# A nanobody against the heme-degrading monooxygenase HmoA

An asparagine on a strand of HmoA, a heme-degrading monooxygenase from Paracoccaceae, offers a polar side chain amid hydrophobic neighbours. The starting nanobody meets it with the backbone of its long CDR3 loop, while CDR2 lies against a target helix. All structures and binding outcomes here come from computation, and none has been measured.

Target sequence: MYLTINRFRIKPGQEDTFEAIWTGRDSQLPKIKGFASFHLMRGESTAAHTIYLSHTMWHSREDFEAWTKSEAFRASHRGAGAHGDIYLGPPVLETYASVQTITA

Starting nanobody: QLQLVETGGGLVKPGGSLRLSCVVSGFTSNIFFMAWVRQAPGKELEWVSTINLNDGFPYYEDSVRGRFTISTDNAKNTLYLQMSSLKPEDTAVYYCARESILIFLDEYYFEPWGQGTQVTVSS

Here is the predicted structure of the unmutated complex.
Amino acid sequence: MYLTINRFRIKPGQEDTFEAIWTGRDSQLPKIKGFASFHLMRGESTAAHTIYLSHTMWHSREDFEAWTKSEAFRASHRGAGAHGDIYLGPPVLETYASVQTITA
Amino acid sequence: QLQLVETGGGLVKPGGSLRLSCVVSGFTSNIFFMAWVRQAPGKELEWVSTINLNDGFPYYEDSVRGRFTISTDNAKNTLYLQMSSLKPEDTAVYYCARESILIFLDEYYFEPWGQGTQVTVSS
Repeated sequence: MYLTINRFRIKPGQEDTFEAIWTGRDSQLPKIKGFASFHLMRGESTAAHTIYLSHTMWHSREDFEAWTKSEAFRASHRGAGAHGDIYLGPPVLETYASVQTITA
Repeated sequence: QLQLVETGGGLVKPGGSLRLSCVVSGFTSNIFFMAWVRQAPGKELEWVSTINLNDGFPYYEDSVRGRFTISTDNAKNTLYLQMSSLKPEDTAVYYCARESILIFLDEYYFEPWGQGTQVTVSS
């Protein structure tokens, strides 16, 4: 399993705007080879920010990397939308390979 | 802090070539993609090209594919855009930026911009 996370720092008061961006999209997630699961996670709000994670599980690192080279990924680069005014800085991408997997 | 300085712009005739450079300095951890974007007078910002810093895989907007080449020189912390077969519609201020992958969002985030470099394609 391979985990990819975007970490977002969202300005106080912009939480609904941020969530609307994600919930308003036309998701093709279930059709992507190697996609396992997606969760948009909200942390506790503070006076300084609210942290969000886009938590995406892939069956393998190779599946994620293949997606970054696919037409589906290229299509996402055709938009020139910038929502920089709601963020407290650039989203941070983090990646992790599983060392152990235990399921219910 | 990440700092970006673009150079290499100028005036060129249609069909000409230019090579843009972007010198990257400052703290750069977790940079996965670098990009070129442009803004023509009176128009919105337009994505041009992106490169994956880990494997060198390039991405191009359809109108520049086959004419522009994005590359890096990691020893010099420099991003390049080789532009060939330039057209009047390529006239714009060109910026380099860090590009964040917004996984499964039909948008992308660019930060930070340098001051930009002017490219003018005119007879």

Residues are numbered sequentially along each chain, without an antibody numbering scheme. Each mutant is made from the baseline, the best design so far, and compared with it.

## CDR3 from tip to base

Q: What does L105N do at the tip of the binder's CDR3?

A: It is predicted to be tolerated, and the baseline stays. Leu105 lies against target Ile21 and Trp22, whereas asparagine rests on target Arg25. Giving up that hydrophobic contact appears to cost little.

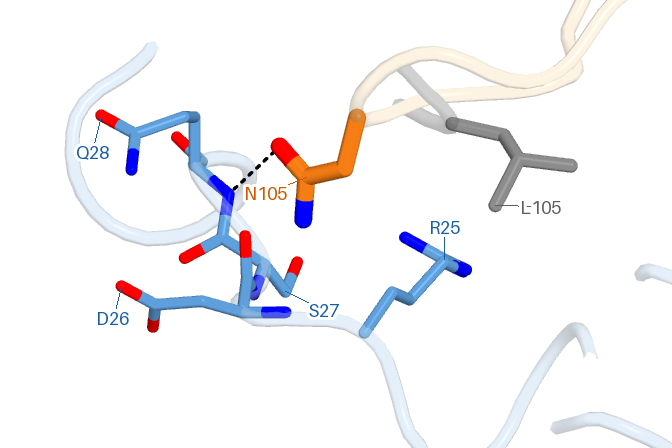
L105N near target Arg25 and Gln28, with the old binder overlaid on the new pose, the old side chain gray, the new one orange and target residues blue. Here and below, any dashes link polar atoms that lie close in one sampled model; the text goes by what most predictions agree on, which may be fewer bonds.

Q: How does Y109L, further along CDR3, fare?

A: This change is also predicted to be tolerated and is not kept. Tyr109 spreads across target Gly84, Tyr87, Gly89, Pro90 and Pro91, of which leucine retains Tyr87 and Pro91. Binder Ser100 also loses its hydrogen bond to the target backbone. The smaller hydrophobic patch may be enough.

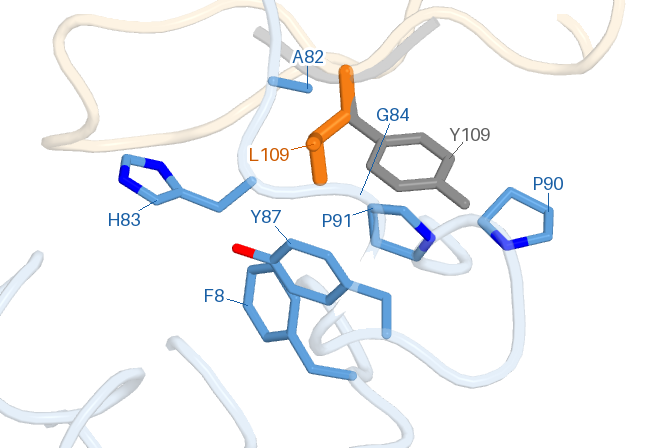
Y109L beside target Tyr87, Pro90 and Pro91.

Q: What if L105G removes the leucine side chain altogether?

A: Glycine is predicted to be tolerated, leaving the baseline unchanged. Packing against target Ile21 and Trp22 fades, although binder Leu102 now reaches that tryptophan. Since asparagine and glycine both fare about as well as leucine, this side chain seems to contribute little.

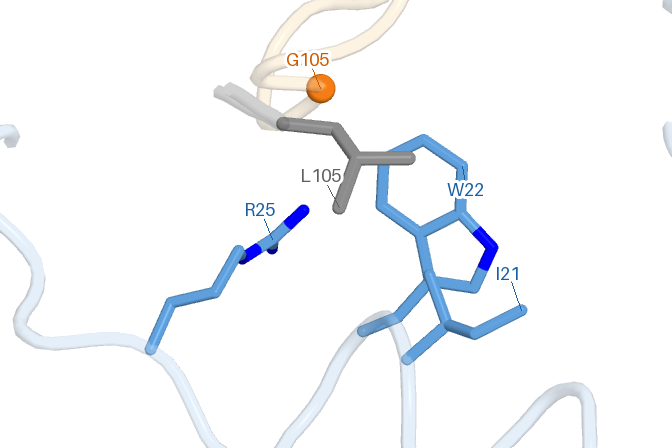
L105G with target Ile21, Trp22 and Arg25.

Q: What follows from pairing F104G at the CDR3 tip with E111Y at its base?

A: The pair is predicted to be strongly advantageous and becomes the baseline. Phe104 sits in a hydrophobic target pocket that includes Leu29, Phe38, Trp58 and Trp67. Glycine gives up that packing but keeps the backbone hydrogen bond to target Arg25, and binder Ile103 gains contact with target Phe64. Tyr111 lies on target Pro90, as glutamate does before it. Glycine may let the loop settle, and an aromatic ring generally suits proline, but this mutant cannot separate the contributions.

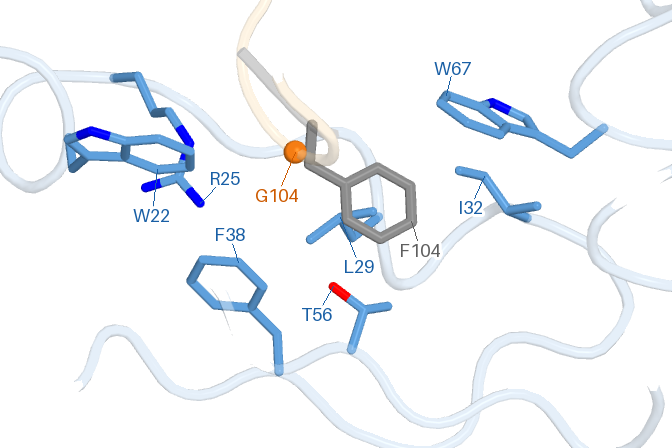
F104G among target Arg25, Leu29, Phe38 and Trp67.

Q: How does the CDR3 base respond to Y111I?

A: The change is predicted to be severely damaging and is dropped. Tyr111 rests on target Pro90, but the isoleucine mutant cannot be placed reliably on the target, so its contacts are unknown. A β-branched side chain may fit this part of the loop poorly.

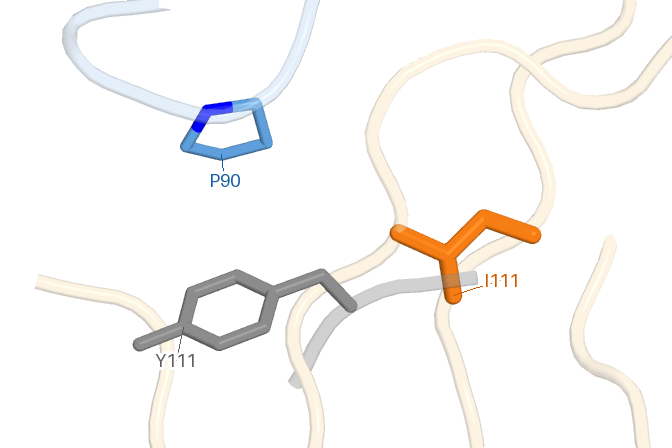
Y111I with target Pro90.

Q: What is the effect of L102Y, where CDR3 faces the target's strands?

A: Tyrosine is predicted to be damaging, so leucine stays. Leu102 contacts target Phe8 and Pro91, and tyrosine adds target Trp22 and Tyr87. Elsewhere, binder Tyr59 loses contact with target Arg74. The larger ring may shift the binder enough to outweigh its extra packing.

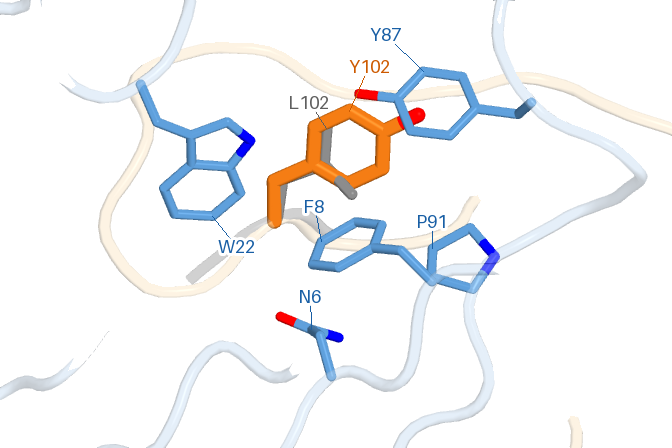
L102Y among target Phe8, Trp22, Tyr87 and Pro91.

Q: What happens when D106L replaces a charge near the CDR3 tip?

A: The mutant is set aside because the change is predicted to be damaging. Asp106 only grazes target Ser76, while leucine reaches target Gln28 and Trp67. Binder Ile101 trades target Leu93 for Trp67. These contacts do not clearly explain the result, though aspartate may better suit a turn.

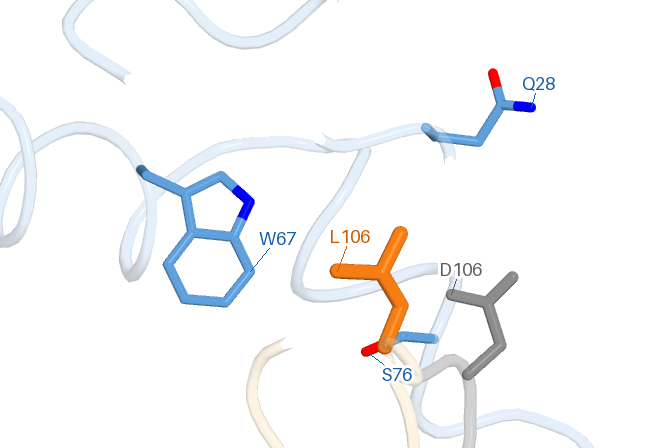
D106L near target Gln28, Trp67 and Ser76.

## The helical face and neighbouring strands

Q: What does F57Q do in the binder's CDR2?

A: It is predicted to be damaging, and Phe57 remains. The ring lies against target Lys69, whereas glutamine finds no lasting partner. Nearby, binder Tyr59 loses its packing and hydrogen bond with target Thr68. Phenylalanine may steady CDR2 by covering the lysine's hydrocarbon stem.

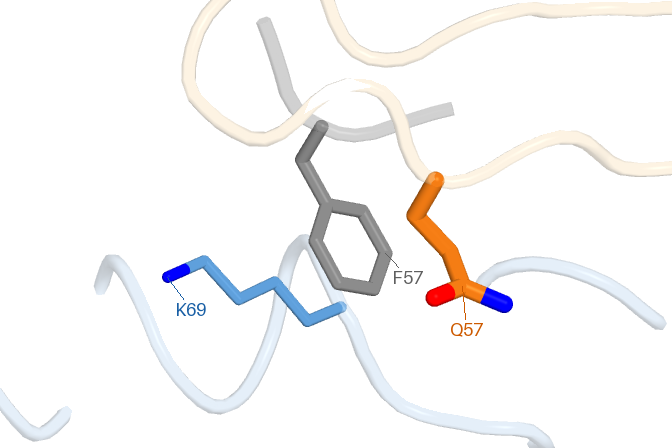
F57Q beside target Lys69.

Q: How does Y108A in CDR3 compare with the baseline?

A: Alanine is predicted to be advantageous and is carried forward. Tyr108 contacts target Ser76, His77 and Ala80. Alanine keeps only target His77, while binder Phe110 takes up the contact with target Ala80. Tyrosine may fit this surface imperfectly, though the contacts do not show why.

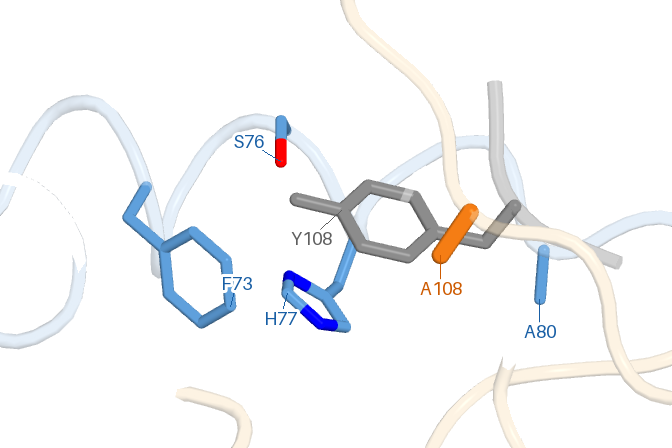
Y108A with target Ser76, His77 and Ala80.

Q: What comes of combining I103L and Y111F in CDR3?

A: Together they are predicted to be damaging, and neither is kept. Ile103 touches target Thr4, Thr56 and Trp67. Leucine loses target Thr56 but preserves the backbone hydrogen bond to target Asn6. Phe111 still rests on target Pro90. Either the altered branching or the missing hydroxyl could be responsible.

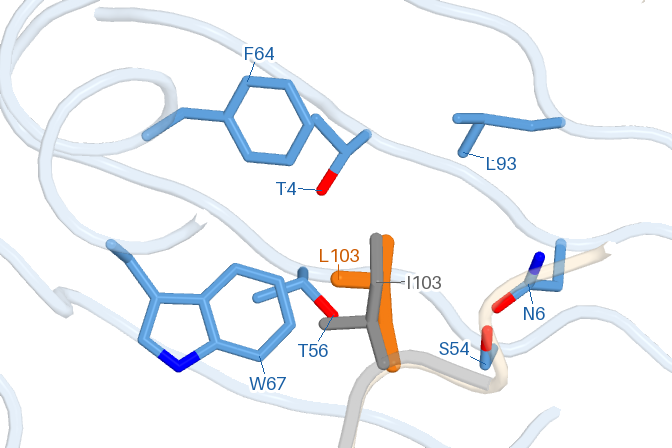
I103L among target Thr4, Asn6, Thr56 and Trp67.

Q: How does Y59W in CDR2 fare?

A: The prediction is that it is damaging, so the baseline holds. Tyr59 lies against target Thr68, Phe73 and Arg74 and hydrogen-bonds to the threonine's backbone. Tryptophan exchanges target Thr68 for Lys69 and lacks that bond, and the backbone of binder Tyr60 loses its bond to target Arg74. Tyrosine's hydroxyl probably helps position this edge of the interface.

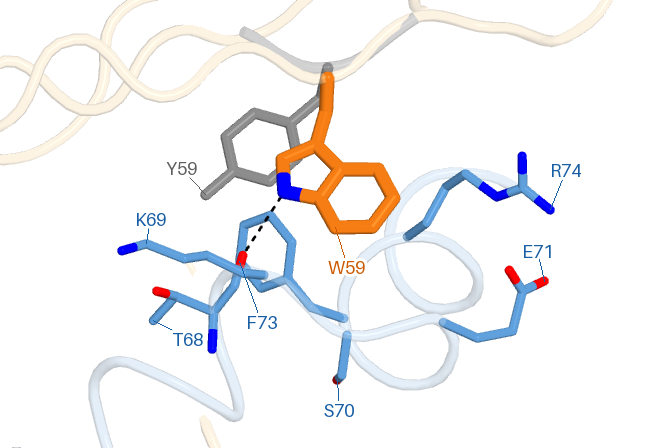
Y59W alongside target Thr68, Lys69, Phe73 and Arg74.

## CDR3 in the pocket and along its rim

Q: What do I101M and G104Q do together in CDR3?

A: They are predicted to be severely damaging and are discarded. Ile101 contacts target Phe73 and Leu93, while methionine leaves the leucine and adds target Trp67 and Ser76. Gln104 replaces glycine's backbone bond to target Arg25 with a bond to target Ser27 and contacts with target Trp22 and Phe38. Between them, binder Ile103 loses target Thr4 and its backbone bond to target Asn6. The loop seems displaced, but either change could cause that.

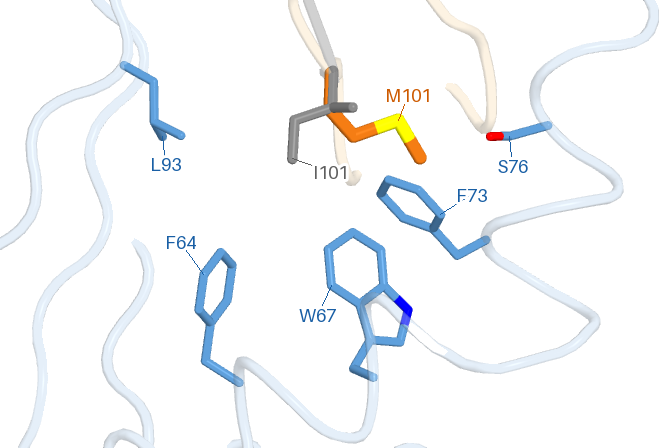
I101M among target Trp67, Phe73, Ser76 and Leu93.

Q: What is the outcome of F110E near the CDR3 base?

A: Glutamate is predicted to be highly damaging, and Phe110 stays. The ring covers target Ala80, whereas glutamate merely brushes target Gly81. Binder Trp47, Tyr59 and Tyr60 each lose a contact with the target's helical face, and a new salt bridge from binder Glu99 to target Arg74 does not compensate. A charge probably suits this nonpolar spot poorly.

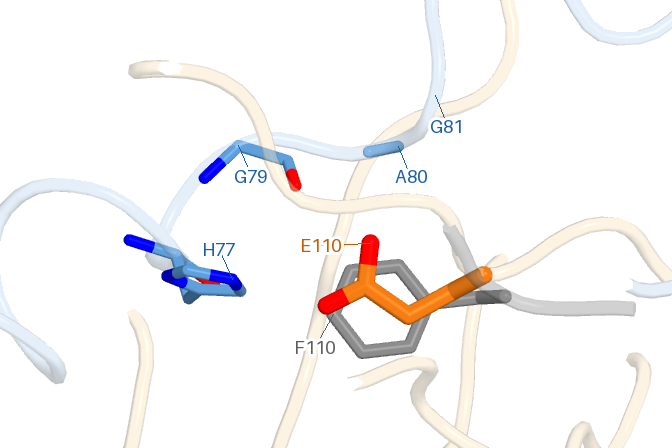
F110E near target Ala80 and Gly81.

Q: How does CDR3 respond to S100D with I103N?

A: This combination is predicted to be severely damaging and is not adopted. Asp100 still touches target Pro91 but lacks serine's hydrogen bond to its backbone, as expected of a side chain that normally cannot donate one. Asn103 hydrogen-bonds to target Thr4 and Asn6 but gives up isoleucine's packing against target Thr4, Thr56 and Trp67. Burying polar groups may cost more than the new bonds repay, although neither change is tested alone.

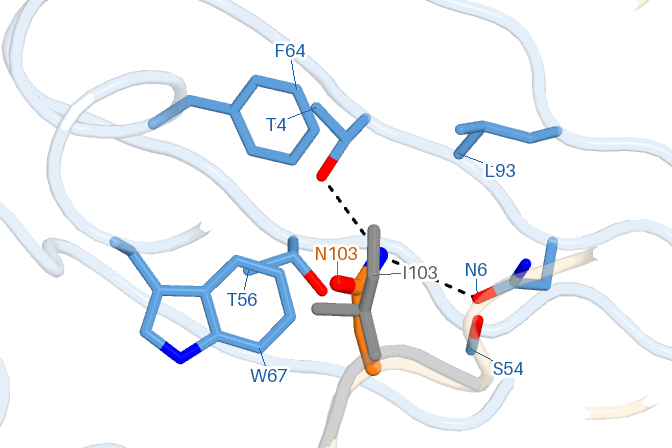
I103N with target Thr4, Asn6, Thr56 and Trp67.

Q: What does E99V do near the start of CDR3?

A: Valine is predicted to be advantageous and joins the baseline. Glu99 hydrogen-bonds to target His77, which valine scarcely reaches. Binder Thr50 now bonds to that histidine and lies against it, and binder Glu61 forms a salt bridge with target Arg78. The benefit may come from these rearrangements or from removing a partly buried charge.

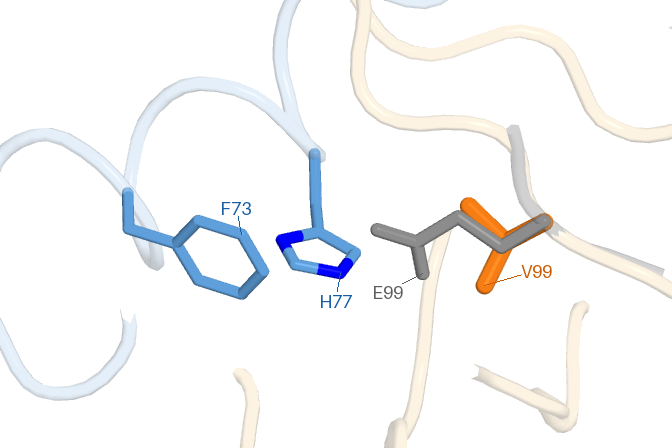
E99V beside target Phe73 and His77.

Q: What happens with G104I at the CDR3 tip?

A: Isoleucine is predicted to be damaging, so glycine is retained. The new side chain contacts target Trp22, Ser27 and Phe38, but the backbone bond to target Arg25 disappears, as do those from binder Ile101 and Ile103 to target Asn6. Designs with phenylalanine, glutamine or isoleucine here all trail their glycine counterparts, suggesting that bulk strains the loop. Only this mutant isolates the position.

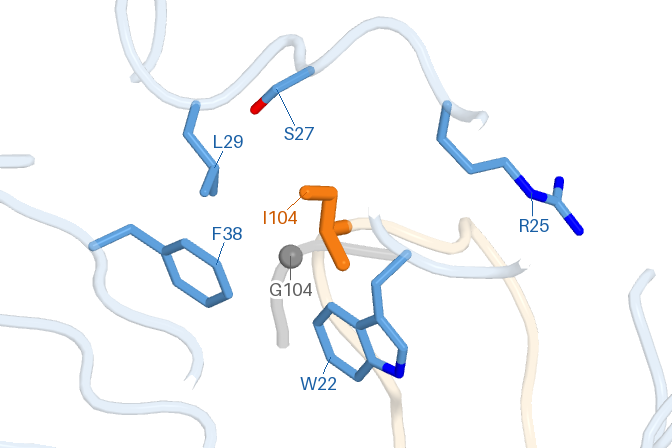
G104I among target Trp22, Arg25, Ser27 and Phe38.

Q: What results from the adjacent CDR3 changes Y109P and F110R?

A: The pair is predicted to be highly damaging, and the baseline stands. Tyr109 ordinarily covers target Gly84, Tyr87, Pro90 and Pro91, while Phe110 meets target His77 and Ala80. The mutant has no dependable modelled position, so its contacts cannot be compared. Proline may distort the backbone, and arginine may bring charge to a spot that favors a ring.

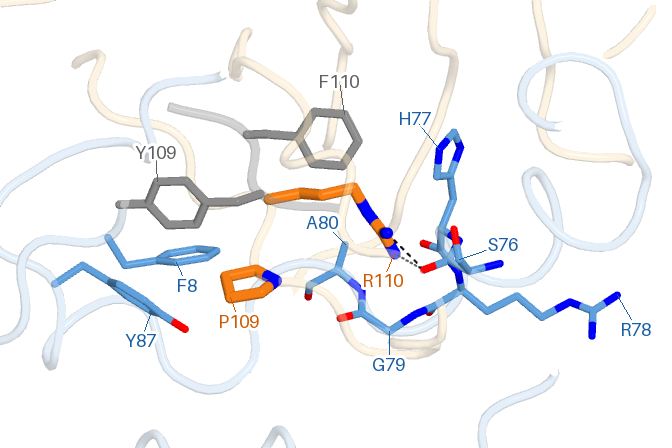
Y109P and F110R with target His77, Ala80 and Tyr87.

Q: How does A108W in CDR3 compare with the baseline?

A: Tryptophan is predicted to be advantageous and is kept. Ala108 makes backbone-to-backbone hydrogen bonds with target Ser76 and Gly81. Tryptophan retains the first and spreads over target Phe73, Arg74, Ser76 and His77. Binder Ile101 and Ile103 regain target Leu93 and Thr4, respectively, although the contacts recently gained by binder Thr50 and Glu61 vanish. Since alanine outperforms tyrosine earlier, size alone is no explanation. The indole's shape may fit better, or Val99 may have altered the available space.

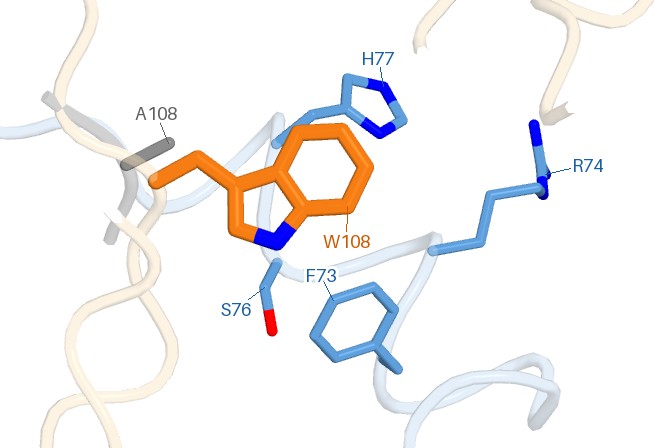
A108W against target Phe73, Arg74, Ser76 and His77.

## The whole interface

The A108W mutant is the best design overall and is predicted to be far better than the start. Relative to that sequence, it carries E99V, F104G, Y108W and E111Y.

Final nanobody: QLQLVETGGGLVKPGGSLRLSCVVSGFTSNIFFMAWVRQAPGKELEWVSTINLNDGFPYYEDSVRGRFTISTDNAKNTLYLQMSSLKPEDTAVYYCARVSILIGLDEWYFYPWGQGTQVTVSS

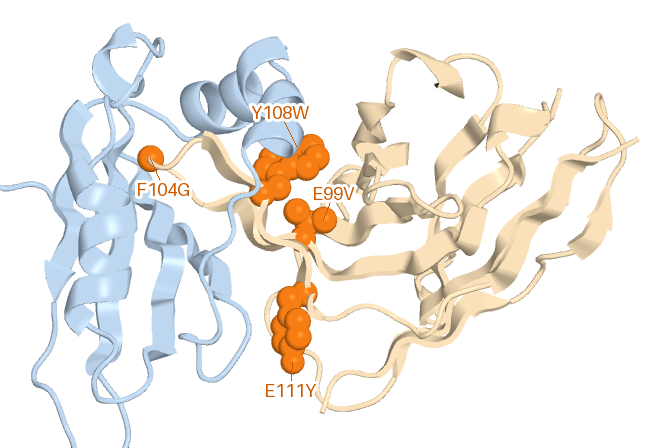
The final complex, with the target pale blue, the binder pale orange and side chains that differ from the start as orange spheres.

The predictions favor a CDR3 whose backbone bonds to target Asn6 through binder positions 101 and 103, and to target Arg25 through glycine at 104. Binder Ile101, Leu102 and Ile103 supply aliphatic packing around these bonds, while Ser100 bonds to the backbone of target Pro91.

Around this core, the favored binder side chains are mostly aromatic: Phe57 on target Lys69, Tyr59 on target Thr68, Trp108 along target Phe73 to His77, Phe110 on target Ala80 and Tyr111 on target Pro90. Valine is preferred to glutamate at binder position 99, and aspartate to leucine at 106. In the starting design, position 105 tolerates asparagine or glycine, and 109 tolerates leucine.

The predictions argue against bulk at binder position 104, larger side chains at 59 and 102, and replacing the rings at 57, 110 and 111 with glutamine, glutamate and isoleucine, respectively. Evidence against aspartate at 100, asparagine at 103 and proline at 109 comes only from paired changes. Extra packing is best avoided where it costs the loop its backbone bonds to target Asn6.